Antibody substitutions against a Portibacter DUF695 protein

A surface that mixes carboxylates with aliphatic and aromatic side chains sets a binder two tasks: to cover the nonpolar groups, and to leave each nearby charge with either water or a partner. The largely helical site studied here, on a DUF695 domain-containing protein from Portibacter, posed that problem for an antibody Fv.

Target sequence: MLISCTSVFSQSATGTDSSSKVPVTFLISEDDNAYGELVGNTTTSLLDVCDDAMDVAYKKWIYMLADMEEEAEAIGFDIKGLKIWINFFWNSDGSIDHIVYYPKPNSKNIEYKDFTKFLDHFAETYVLDVKAESSFAHYGSASFPTFVAQMFPERNKE

Starting Fv: VH: QVQLVESGGGLIQPGGSLRLSCAVSGFSISDYNMTWVRQAPGKGLEWVSVIYVSGDTYYADSVVGRFTISRDNSKNTLYLQMNSLRAEDTAVYYCASPDVENKYSPALAYWGQGTLVTVSS VL: DIQMTQSPSTLSASVGDRVTITCRASQSVRKLLAWYQQKPGKAPKLLIYDANKLQSGVPSRFSGSGSGTEFTLTISSLQPDDFATYYCQQLKDYRSLTFGQGTKVDIK

All structures and all shifts in binding came from computation, and none was checked by experiment. HC and LC mark the antibody's heavy and light chains, and residues without either label belong to the target. Numbering runs sequentially along each chain and follows no antibody convention. Each design was compared with the baseline, meaning the best design up to that point.

The first design carried LC Y94H in CDR-L3, where the tyrosine had rested against Glu70, Glu73 and Ala74. The substitution was worth a look because it was predicted to impair binding. Histidine kept both glutamate contacts but lost Ala74, and the hydrogen bond from HC Ser54 to Glu73 also disappeared. The smaller ring probably covered this stretch of helix less well. The starting Fv remained the baseline.

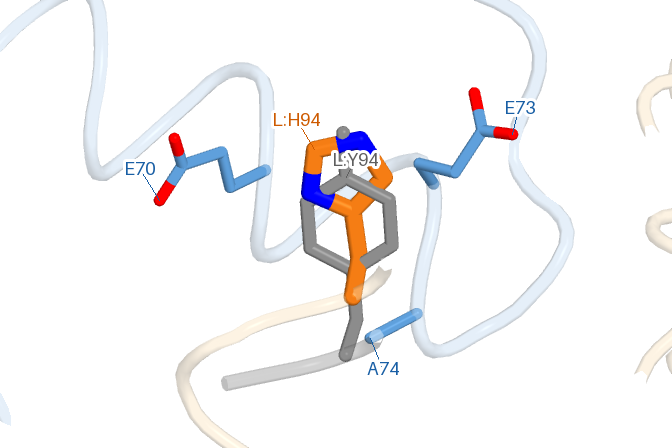
LC Y94H, with the old side chain in gray, the new one in orange, and target Glu70, Glu73 and Ala74 in blue. In every panel, a dashed line is a polar contact in that particular model; the text goes by what most predictions agree on, which may be fewer bonds.

LC R30V replaced a CDR-L1 arginine that lay against Asp67 and Tyr126 and formed a salt bridge with the aspartate. Predicted binding under this substitution was severely impaired. The complex could not be modelled reliably, but a short, branched valine would plausibly give up the charge pair while lacking the reach to compensate through packing. It was not kept.

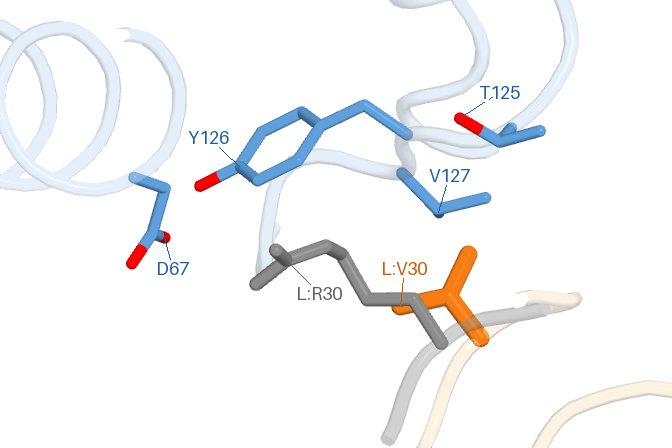
LC R30V beside target Asp67, Thr125, Tyr126 and Val127.

The next design combined HC N33W in CDR-H1 with LC R95L in CDR-L3. The asparagine had hydrogen-bonded to the backbone of Ala74, while the arginine only grazed Asn156. In the calculation the pair appeared highly detrimental to binding, and it was dropped. No dependable structure emerged. A bulky indole may not have fitted where a small amide met the target backbone, although the two effects could not be separated.

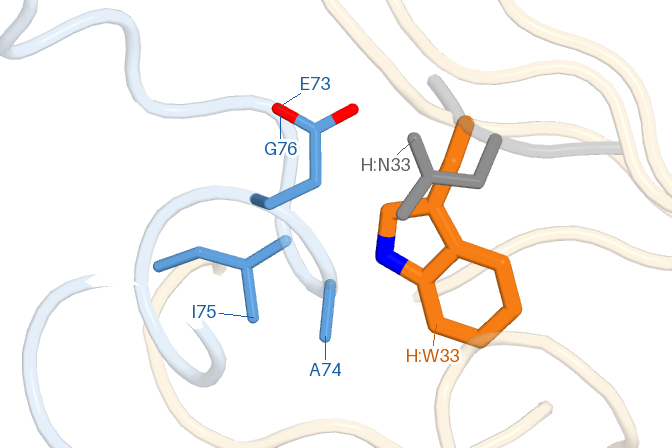
HC N33W with target Glu73, Ala74, Ile75 and Gly76.

HC Y104R altered the CDR-H3 tyrosine that nestled among Ile75, Lys117, Phe118 and His121. The thing to know about this substitution was that it greatly weakened the modelled interaction. The arginine's contacts remained uncertain. A positive charge was probably ill suited to a partly nonpolar patch that already included a lysine, and the baseline stood.

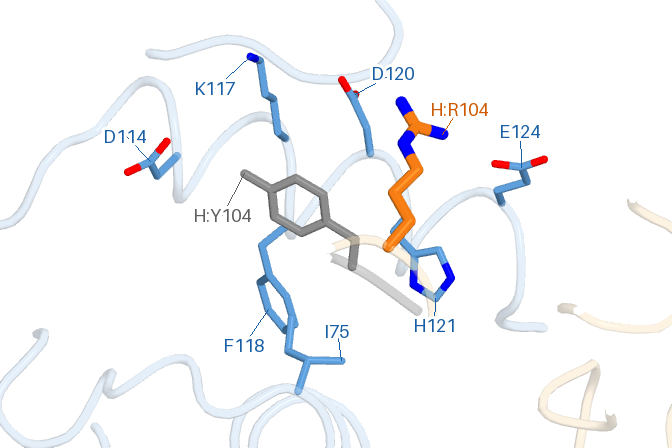
HC Y104R laid onto the earlier design's pose, among target Ile75, Lys117, Phe118 and His121.

HC S105L in CDR-H3 was then paired with LC Y94G. The serine had only brushed Ile75, whereas the tyrosine covered Glu70, Glu73 and Ala74. This design merited attention because it was predicted to impair binding sharply. It gave no trustworthy placement and was set aside. Removing the ring and loosening the loop with glycine was a plausible cause, consistent with LC Y94H, but crowding by leucine could also have contributed.

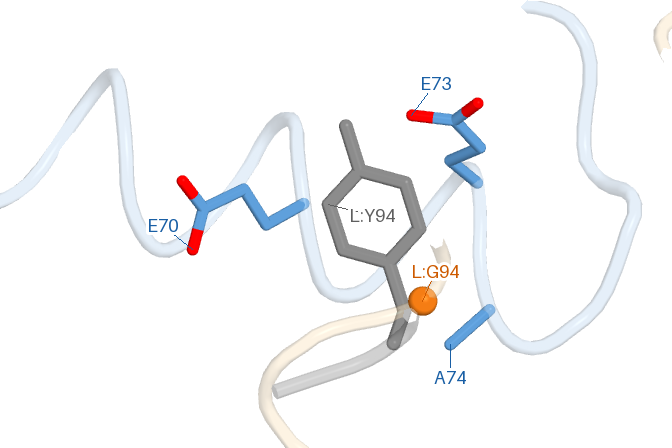
LC Y94G facing target Glu70, Glu73 and Ala74.

HC K103R exchanged one basic residue for another in CDR-H3, where the lysine formed a salt bridge with Asp114. Computed binding under the substitution was essentially preserved. Arginine made the same bridge, which suggested that either cation could serve. With no clear gain, lysine stayed in the baseline.

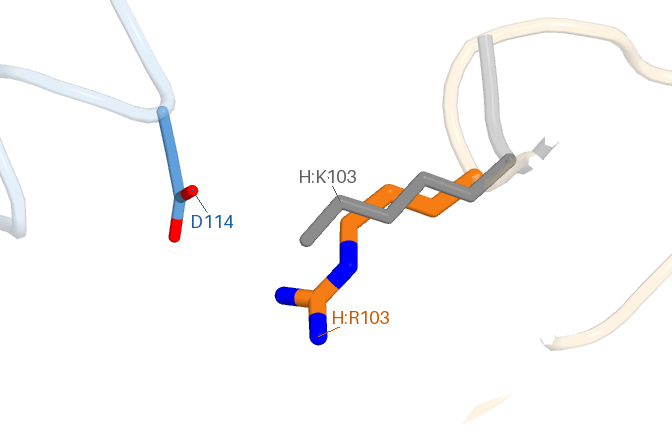
HC K103R next to target Asp114.

HC Y104L returned to the tyrosine that contacted Ile75, Lys117, Phe118 and His121. The substitution appeared beneficial to predicted binding, and this design became the baseline. Leucine retained only the packing against His121, so the contacts did not explain the gain. Given the arginine result, one possibility was that the patch preferred a compact, uncharged side chain with no polar group to strip of water.

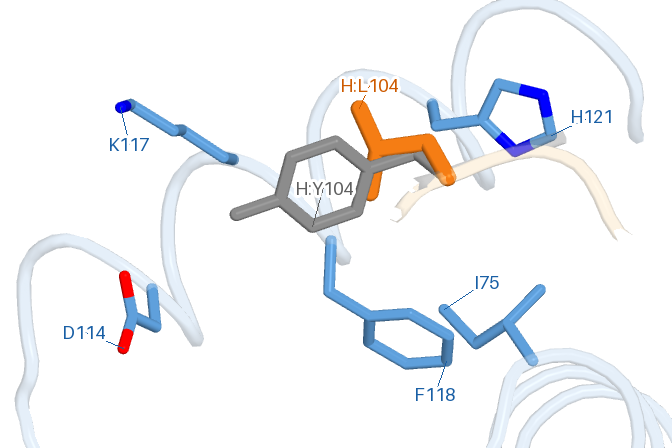
HC Y104L with target Ile75, Asp114, Lys117, Phe118 and His121.

On that background, LC D50N neutralized a CDR-L2 aspartate that sat against His121 and hydrogen-bonded to it. The main finding was that the substitution weakened the predicted interaction. Asparagine made only glancing contact with the histidine. Because the two side chains are nearly the same size, the carboxylate itself seemed to matter, perhaps as the better hydrogen-bond acceptor for the imidazole. Aspartate was retained.

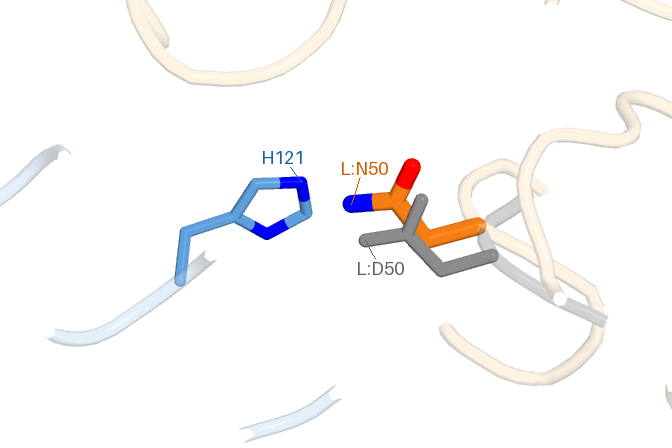
LC D50N beside target His121.

LC R95A shortened a CDR-L3 arginine that lay just within reach of Glu70 and Asn156. It was worth noting because it impaired computed binding. Alanine made no lasting contact with the target. Such faint contacts hardly accounted for the loss, though arginine may have offered longer-range attraction to the acidic helix or helped shape its own loop. The baseline was unchanged.

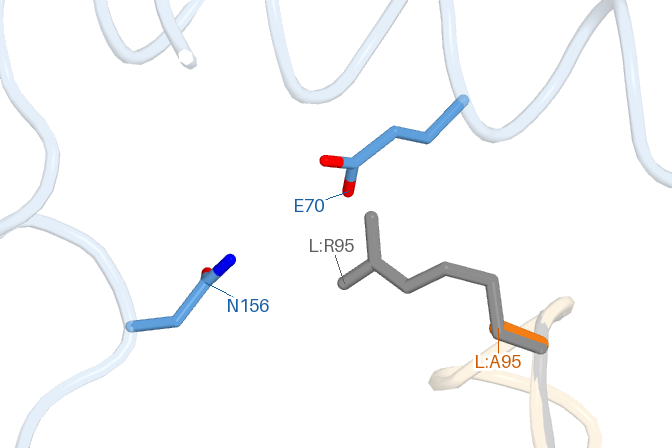
LC R95A near target Glu70 and Asn156.

HC L104V and HC P106F came together in CDR-H3, where the leucine had touched His121 and the proline Ile75. Binding under the pair was predicted to be badly impaired, and neither was carried forward. The model settled on no reliable arrangement. Valine may have been too short to reach His121, or phenylalanine too large for the proline's space, and this design could not distinguish the two.

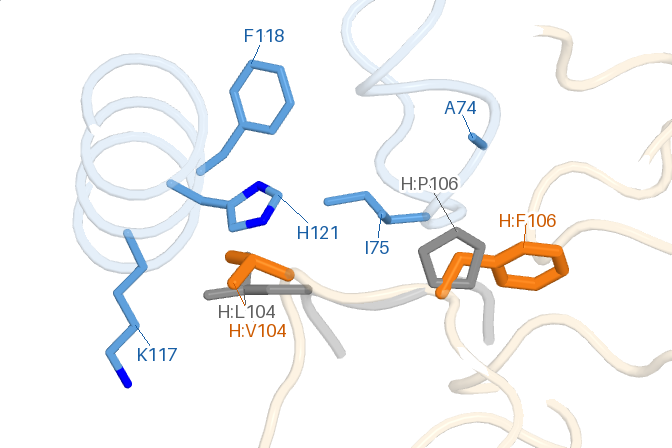
HC L104V and HC P106F with target Ala74, Ile75, Lys117, Phe118 and His121.

LC R30F revisited the CDR-L1 arginine, which in the current baseline formed a salt bridge with Glu71 and leaned on Tyr126. The substitution appeared beneficial to modelled binding and joined HC Y104L in the baseline. Phenylalanine packed against Asp67 and Tyr126. New hydrogen bonds formed elsewhere, from the HC Leu104 backbone to His121, from LC Gln27 to the Glu158 backbone, and between the backbones of LC Lys31 and Thr125. A positive charge thus seemed dispensable here. The ring probably supplied reach and a broad packing face that valine had lacked, and it may have helped seat the loop.

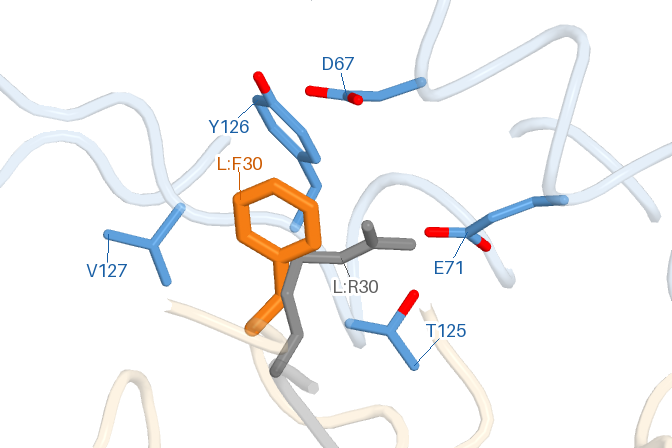
LC R30F among target Asp67, Glu71, Thr125, Tyr126 and Val127.

HC Y52L in CDR-H2 was combined with HC P106L in CDR-H3. The tyrosine had rested on Ala74, and the proline now contacted both Ala74 and Ile75. The point to take from the pair was that it strengthened the predicted interaction, so both entered the baseline. HC Leu106 packed against Ala74, while HC Leu52 only skimmed Glu73 and Ala74. LC Tyr94 gained a hydrogen bond to Glu73, but the HC Ser54 bond to Glu73, the HC Leu104 backbone bond to His121 and the HC Val53 contact with Gly76 were lost. This mixed exchange did not clearly explain the improvement, and neither leucine could be credited alone.

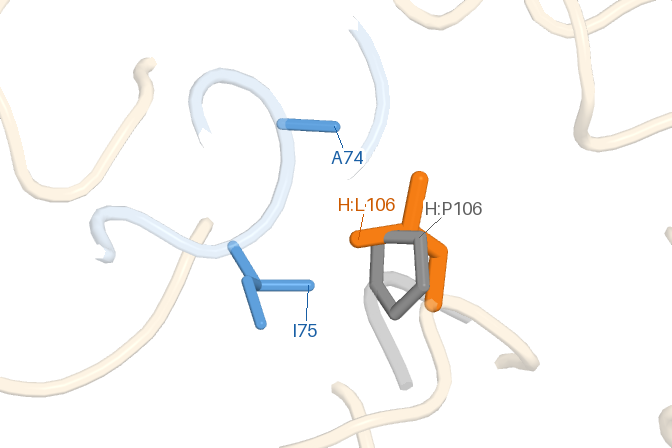
HC P106L beside target Ala74 and Ile75.

HC L52N then put a polar amide in place of the leucine at the fringe of Glu73 and Ala74. It deserved a look because it scarcely moved predicted binding. Asparagine had no persistent target contact, suggesting that this position contributed little in the current background. Leucine stayed.

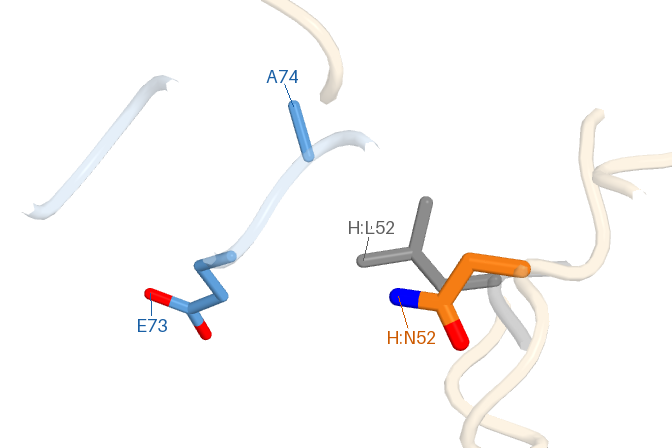
HC L52N near target Glu73 and Ala74.

HC K103V was tested with LC D50L. By now the lysine merely grazed Ile75, while the aspartate hydrogen-bonded to His121 and lay against both His121 and Thr125. Expected binding under these substitutions was heavily impaired, and the baseline held. No credible complex was available to inspect. A leucine side chain cannot accept a hydrogen bond, so the loss agreed with LC D50N, although removing the lysine could have added to it.

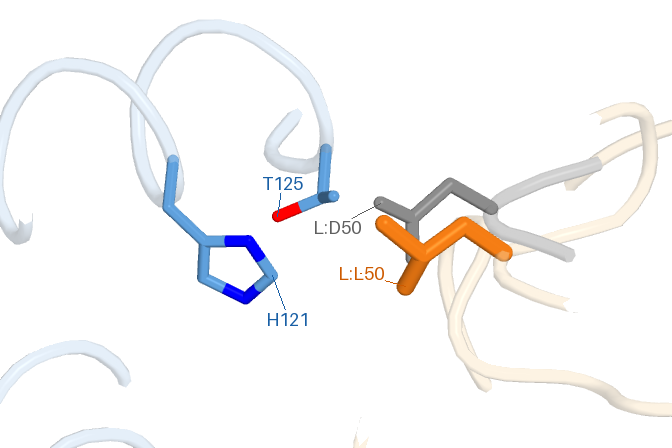
LC D50L with target His121 and Thr125.

LC F30I was paired with LC D50N, replacing the ring that contacted Asp67 and Tyr126 and the carboxylate that engaged His121 and Thr125. The combination appeared detrimental to computed binding and was not adopted. Isoleucine touched Thr125 and Tyr126, and asparagine kept Thr125 but lost His121. Elsewhere the HC Leu104 backbone bond to His121 returned, LC Lys53 packed against Glu124 and LC Lys92 formed a salt bridge with Asp67, while LC Leu32 left Glu71. LC D50N had already been unfavorable alone and probably contributed again, which left the effect of isoleucine unresolved.

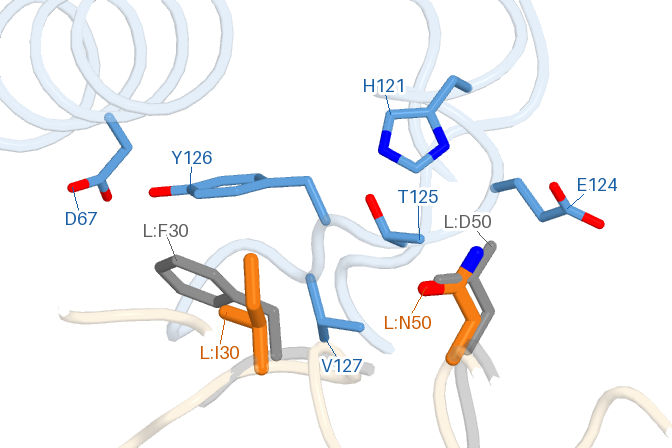
LC F30I and LC D50N with target Asp67, His121, Glu124, Thr125 and Tyr126.

The best design overall carried HC Y52L, HC Y104L, HC P106L and LC R30F. It was predicted to bind far better than the starting Fv, and its interface was modelled with confidence.

Final Fv: VH: QVQLVESGGGLIQPGGSLRLSCAVSGFSISDYNMTWVRQAPGKGLEWVSVILVSGDTYYADSVVGRFTISRDNSKNTLYLQMNSLRAEDTAVYYCASPDVENKLSLALAYWGQGTLVTVSS VL: DIQMTQSPSTLSASVGDRVTITCRASQSVFKLLAWYQQKPGKAPKLLIYDANKLQSGVPSRFSGSGSGTEFTLTISSLQPDDFATYYCQQLKDYRSLTFGQGTKVDIK

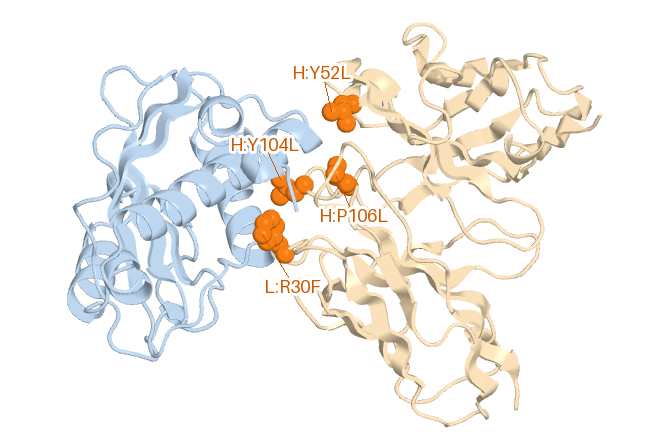
The whole final complex, with the target in pale blue, the antibody in pale orange and the side chains that differ from the start as orange spheres.

Taken together, the predictions favored nonpolar packing around a few well-placed polar groups. Near His121 they favored a medium-sized aliphatic side chain, HC Leu104, and a hydrogen-bonding carboxylate, LC Asp50. Against Asp67 and Tyr126 they preferred the aromatic ring of LC Phe30, and across Glu70, Glu73 and Ala74 they preferred LC Tyr94, with LC Arg95 kept beside it. The final model also had HC Asn33 bonded to the Ala74 backbone, HC Leu106 against Ala74, LC Lys31 and LC Leu32 against Thr125, and LC Lys53 paired with Glu124, although none of these was tested alone. There was latitude for leucine or asparagine at HC position 52, and for lysine or arginine at HC position 103.

The single substitutions argued against arginine at HC position 104, valine at LC position 30, a neutral amide at LC position 50, and smaller side chains at LC positions 94 and 95. Bulky aromatics at HC positions 33 and 106 were also suspect, but only on the evidence of paired substitutions.